Nanobody variants against a DUF3781 protein

Our target is a DUF3781 domain-containing protein from Bacillota, with this sequence: MNQHPLITNIESLHTTSLGVQRIKRNLPICCDDVVAYCKDSILQKHAVIYKQGKNWYCESDGAIWTINAHSYTIITAHLL

The binder is a nanobody, which starts out as: QLQLVESGGGLVQAGGSMRLSCAASGTISNYLMGWHRQAPGKQRELVAKIGGSLTKYDDSVKGRFTISRDNTKNTVYLQMNSLKVEDTAVYYCAAIELVNEYLEYWGQGTQVTVSS

The two are predicted to dock like this:
């Protein structure tokens, strides 16, 4: 059974200082580890993952995460 | 530049149904799509939003309206059932790019008038 590339590369996820700022601005996260939060969201059974262009998009728990599919950089997130 | 064109509006009796369409000039899969409305004398308000499949509705339309998208046709729909006079407004399609929140696009709107 093939696993989704985002899941098999979950430990490569990282973000930038600007990514941290975007995520904290856009999501009601009270903790500093936005990368851990993103990993947990991706691993949820109900997460929906799709690709468009250069990015993976993951929908989970009312939020949409944008992740570069080459570097696995978490770019931003949006609360729906 | 993404262009959005709404269609499907018109006059409908209360209790009736209407389906709005929003045709995009390009690929919409990387956009958060939505419908907003503006009634006379009121501010524009959110009606519904859709990501890839995740949806959110204003409380006033839950259970009556359904947003959907067909990425192969670059089109977003709003199915409006059990229409009320209070739903009378100009309805606008909107797109916000998921990578860059400052890239947003709006259609010119379509009038929906619900008569009693």
């Amino acid at each position: 059974m093939n696993q989704h590339p985002l899941i098999t590369n979950i430990e490569s996820l990282h973000t930038t200082s600007l990514g941290v700022q975007r995520i904290k601005r856009n999501l009601p996260i009270c903790c500093d580890d936005v990368v851990a939060y993103c990993k947990d969201s991706i691993l949820q059974k109900h997460a929906v993952i799709y690709k468009q262009g250069k990015n993976w998009y993951c929908e989970s728990d009312g939020a949409i995460w944008t992740i570069n599919a080459h570097s696995y950089t978490i770019i931003t997130a949006h609360l729906l | 530049q993404l262009q959005l064109v709404e269609s499907g509006g018109g006059l409908v009796q209360a209790g009736g149904s209407m389906r709005l369409s929003c045709a995009a000039s390009g690929t919409i899969s990387n956009y958060l799509m939505g419908w907003h409305r503006q009634a006379p004398g009121k501010q524009r308000e959110l009606v519904a939003k859709i990501g890839g499949s995740l949806t959110k509705y204003d409380d006033s339309v839950k259970g009556r309206f359904t947003i959907s998208r067909d990425n192969t046709k670059n089109t977003v729909y709003l199915q409006m059932n059990s229409l009320k006079v209070e739903d009378t407004a100009v309805y606008y399609c909107a797109a916000i790019e998921l990578v860059n929140e400052y890239l947003e696009y709006w259609g010119q709107g379509t009038q929906v008038t619900v008569s009693s």

The site is built largely from the target's strands, which carry Y50, Y57, E59, I64, T66, T76 and H78. It also includes the helical residues R22, R25 and N26, and L80 at the end of the chain. Numbering is sequential along each chain, with no antibody scheme applied. All structures and effects on binding are computed estimates, untested by experiment.

Each candidate is compared with the template, the best nanobody so far. Initially that is the starting sequence, which has no reliable pose on the target.

We begin with S29G in CDR1 and E101D in CDR3, and the predicted effect is strongly positive. A defined complex appears, in which D101 forms a salt bridge with the target's R25, hydrogen bonds to N26, T76 and H78, and rests against R22. G29 just grazes the target's Y50 and Q52. The shorter acid plausibly fits this polar, positively charged patch, though we cannot divide the credit. Both substitutions enter the template.

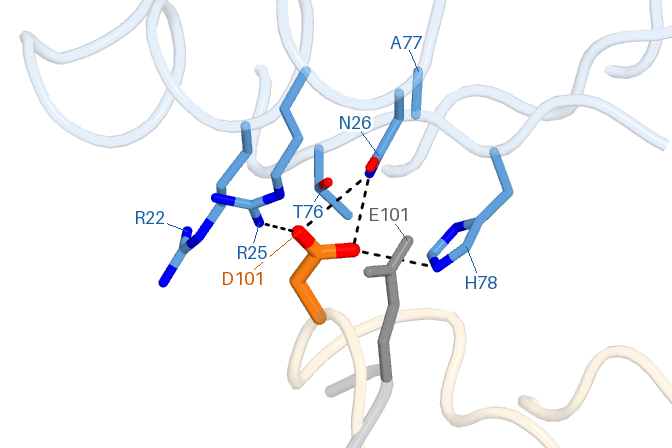
E101D near target R22, R25, N26, T76 and H78, with the old side chain gray, the new one orange and target residues blue. The close-ups each come from a single predicted structure, whose polar contacts are dashed; a bond that most other predictions lack is treated as absent in the text.

Next, L32V in CDR1 with S53D in CDR2 comes out far behind in the prediction. L32 lies against the target's L80, and S53 hydrogen bonds to its E59, but the candidate has no dependable pose. Valine may fall short of the leucine, and aspartate may repel the glutamate.

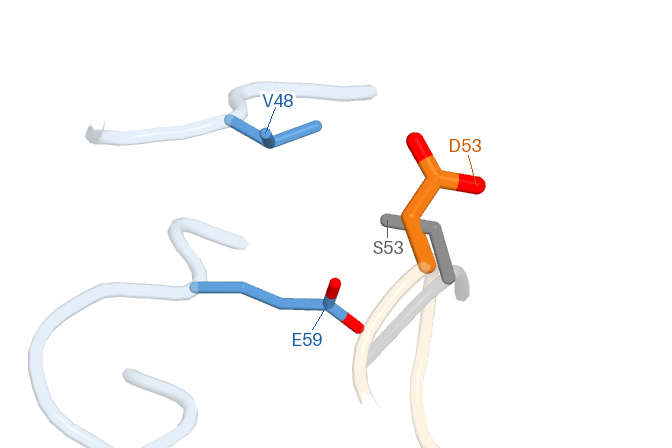
S53D, overlaid on the template's pose, near target V48 and E59.

Pairing G51N with S53H in CDR2 is expected to hurt badly, and the placement becomes uncertain. G51 sits at the edge of contact with the target's Y50, E59, I64 and L80. Asparagine could crowd that space, while histidine may not reproduce serine's hydrogen bond.

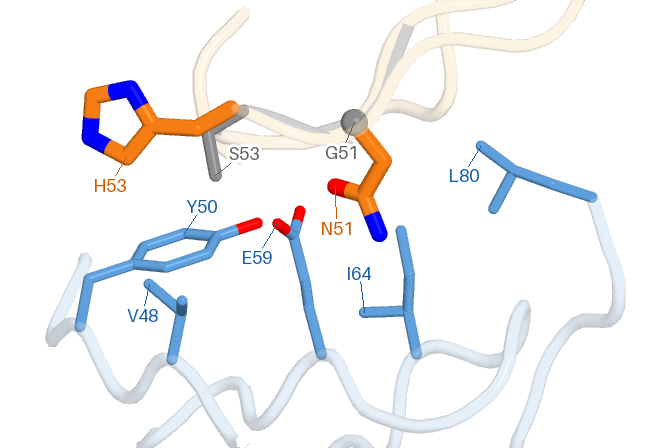
G51N and S53H, overlaid on the template's pose, near target Y50, E59, I64 and L80.

K49T, alone in CDR2, underperforms in silico. Lysine and threonine both contact the target's L80, so the contacts leave the loss unexplained.

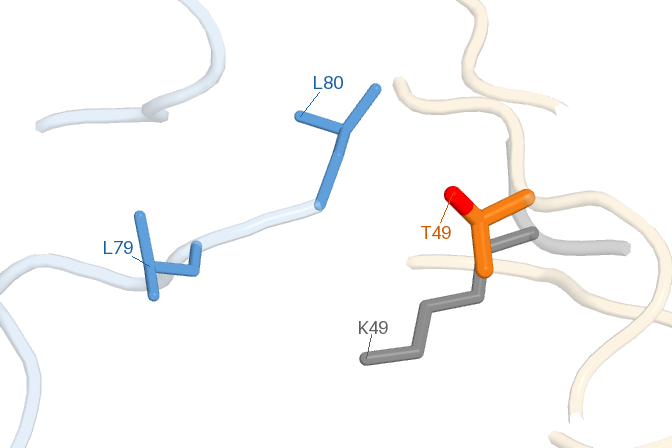
K49T beside target L79 and L80.

In CDR3, I96A with Y102T comes out ahead in the prediction. Both original residues merely brush the target's H78, and neither replacement keeps a steady contact. Shedding bulk that does little at the interface may let the loop settle better. The pair is carried forward.

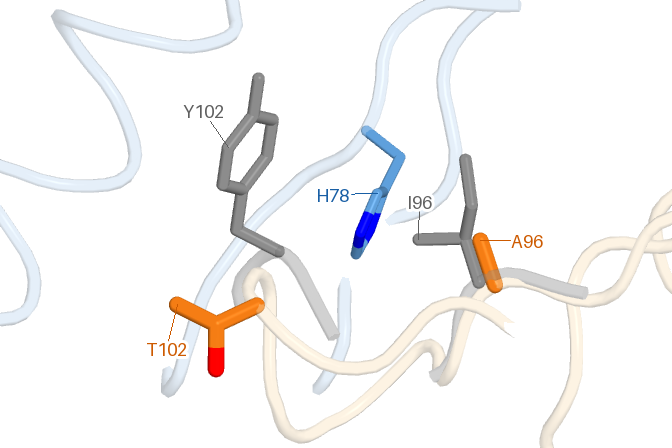
I96A and Y102T near target H78.

T102D then leaves the prediction essentially unchanged. Neither side chain consistently reaches the target, which may be why the charge is tolerated. The template keeps threonine.

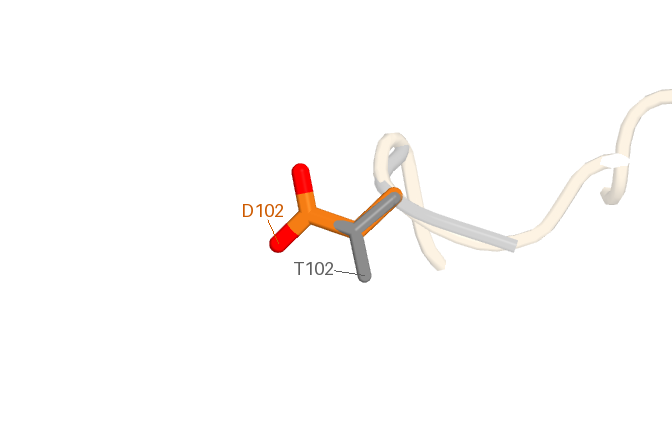
T102D, with no target residue close enough to draw.

Back in CDR2, G51S is predicted to destabilize the complex. Where glycine makes only faint contacts, serine hydrogen bonds to the target's E59 and presses on L80. Those gains do not account for a loss; perhaps the loop needs glycine's small size or backbone freedom.

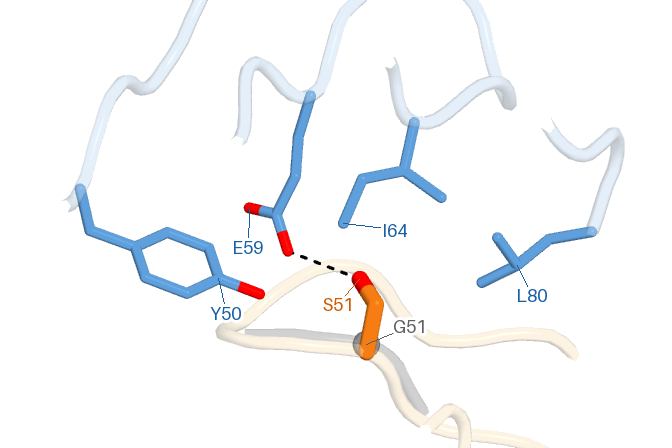
G51S among target Y50, E59, I64 and L80.

For T55S, in the same loop, the predicted effect is strongly negative. Either residue only skims the target's L80, so the interface offers no explanation. Threonine's extra methyl group might support the nanobody's own local structure.

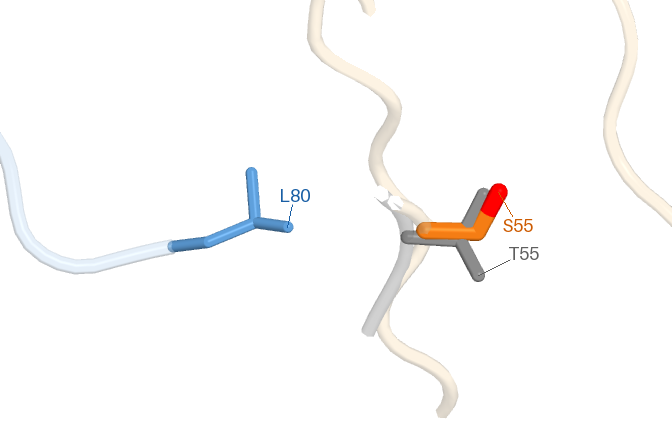
T55S near target L80.

E97D in CDR3 is expected to help. The side chain shortens by one carbon, keeping both its charge and its glancing contact with the target's H78. The contacts reveal no reason for the gain, and D97 joins the template.

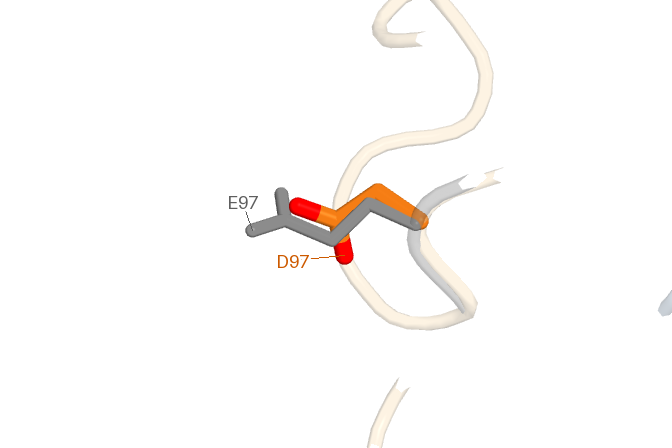
E97D, with no target residue within drawing range.

Combining K49L in CDR2 with V99M in CDR3 greatly underperforms in silico. Position 49 still leans on the target's L80, and position 99 still lightly meets its N55, Y57, T66, I75 and T76. The cause is unclear, although this and K49T together suggest that lysine offers something beyond packing.

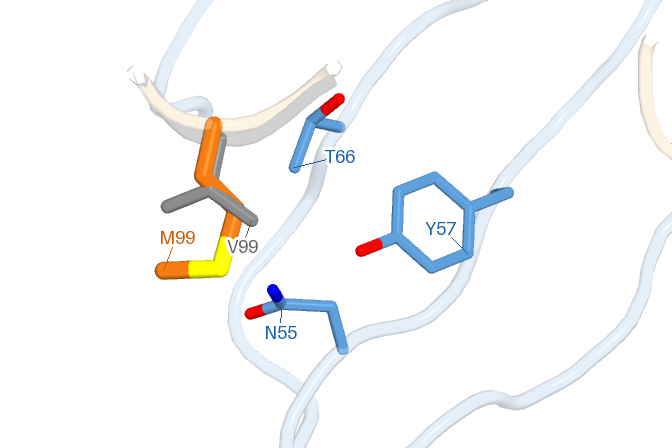
V99M near target N55, Y57 and T66.

Now take G52K with L54R in CDR2, a pair predicted to destabilize the complex severely. G52 uses its backbone to hydrogen bond to the target's Y50 and E59; lysine keeps the E59 bond but only packs against Y50. R54 retains leucine's contacts with target E59 and bonds to the H46 backbone, but gives up G62 and L80.

The changes spread, too. The binder's K49 gains a hydrogen bond to the backbone of target L79, while its S53 loses one to target E59 and its K56 loses one to the backbone of target L80. The long side chains appear to disturb the whole loop's fit.

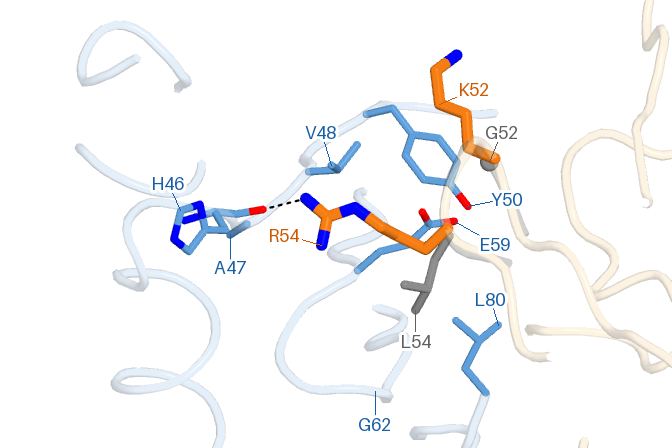
G52K and L54R with target H46, Y50, E59, G62 and L80.

G51R with V99N falls far behind in the prediction. Both positions make only light contacts in the template, and the candidate cannot be placed reliably. Arginine probably overfills the space at position 51, consistent with the other replacements there, though V99N may contribute.

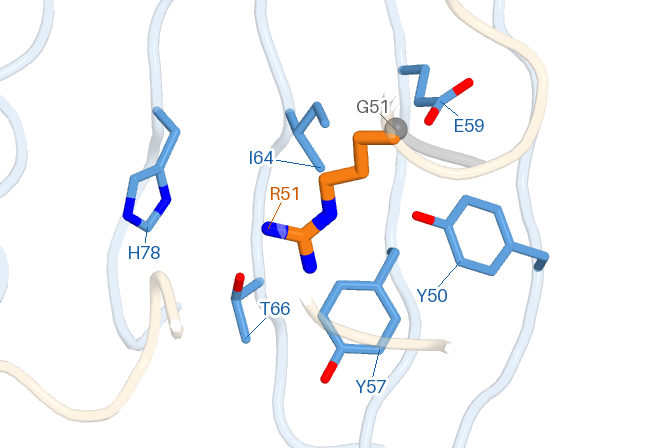
G51R, overlaid on the template's pose, among target Y50, Y57, E59 and I64.

K49D with L98I is expected to hurt a great deal, and no trustworthy pose emerges. In the template, L98 of CDR3 nestles against the target's Y57, I64 and H78, with its backbone bonded to T66. Isoleucine branches closer to the backbone and may fit this largely hydrophobic surface poorly. Meanwhile, K49D reverses a charge beside the target's L80, so either could be responsible.

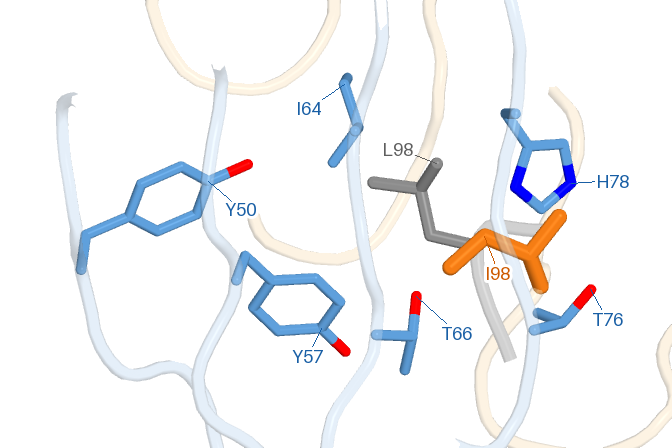
L98I, overlaid on the template's pose, near target Y57, I64, T66 and H78.

With G52S and S53R, the predicted effect is large and negative. S52 keeps its backbone bond to the target's E59 but trades the one to Y50 for packing. R53 lies against the target's V48, abandoning serine's backbone and side-chain bonds to E59. The new packing seems a poor exchange for those hydrogen bonds.

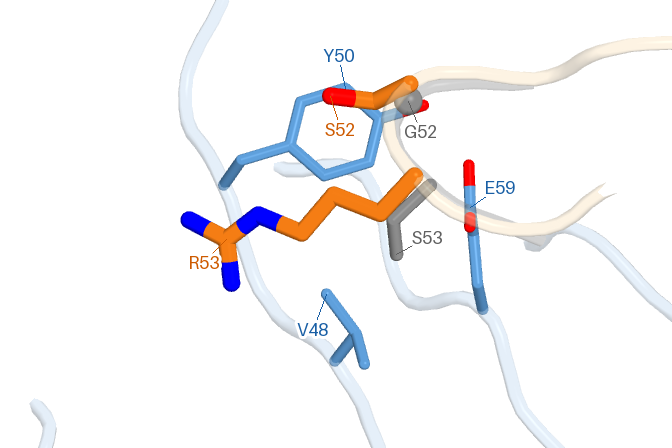
G52S and S53R beside target V48, Y50 and E59.

The candidate carrying L32K and D101Y underperforms by a wide margin in silico and lacks a convincing pose. Lysine puts a charge where leucine meets the target's L80. Tyrosine cannot replace aspartate's salt bridge to the target's R25, and may also disrupt the bonds to N26 and T76.

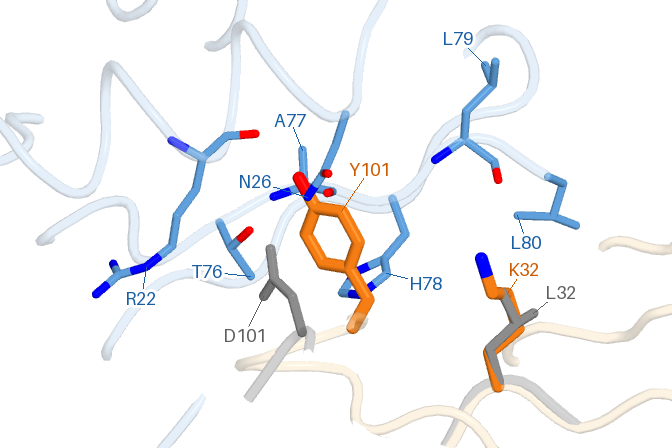
L32K and D101Y, overlaid on the template's pose, near target R22, N26, T76 and L80.

G29F in CDR1 with K56W in CDR2 is predicted to destabilize the complex greatly. Phenylalanine packs against the target's Y50 and Q52, which glycine hardly reaches. Tryptophan stays against the target's L80 but loses lysine's hydrogen bond to its backbone, while the binder's K49 gains one to the backbone of target L79. The lost bond or the added bulk may outweigh these gains.

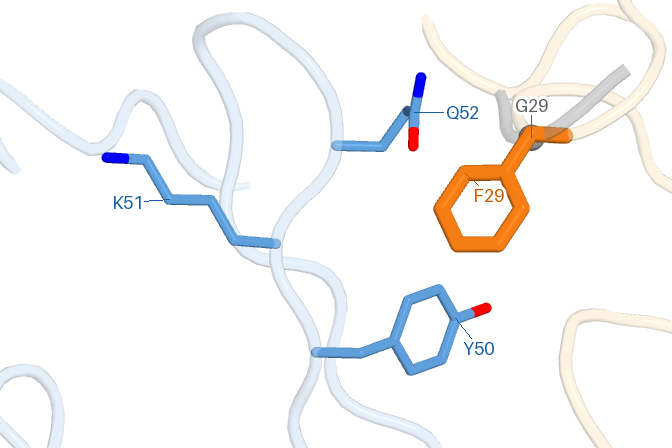
G29F beside target Y50, K51 and Q52.

The best design overall therefore carries S29G, I96A, E97D, E101D and Y102T. It comes out far ahead of the start in the prediction, with a confidently modeled interface, and reads: QLQLVESGGGLVQAGGSMRLSCAASGTIGNYLMGWHRQAPGKQRELVAKIGGSLTKYDDSVKGRFTISRDNTKNTVYLQMNSLKVEDTAVYYCAAADLVNDTLEYWGQGTQVTVSS

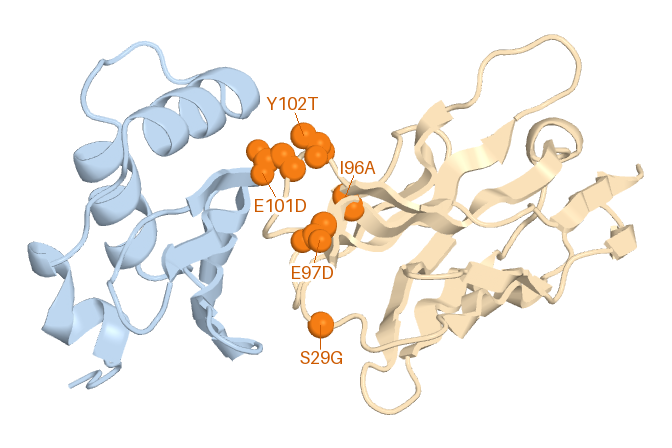
The final complex, with the target pale blue, the binder pale orange and side chains that differ from the start as orange spheres.

So what does this target want from a binder? In CDR3, the predictions favor a short acid at 101, facing the target's R25, N26 and T76, and leucine at 98, against its Y57, I64 and H78. Nearby, they favor compact residues at 96, 97 and 102.

In CDR2, they favor glycines at 51 and 52, serine at 53 and leucine at 54, with the backbone of 52 through 54 hydrogen bonded to the target's E59. Threonine is preferred at 55, despite its scant contact. The target's L80 is best surrounded by the binder's leucines at 32 and 54 and lysines at 49 and 56.

The predictions argue against adding bulk or charge at binder positions 51 through 54, and against exchanging established hydrogen bonds for extra packing.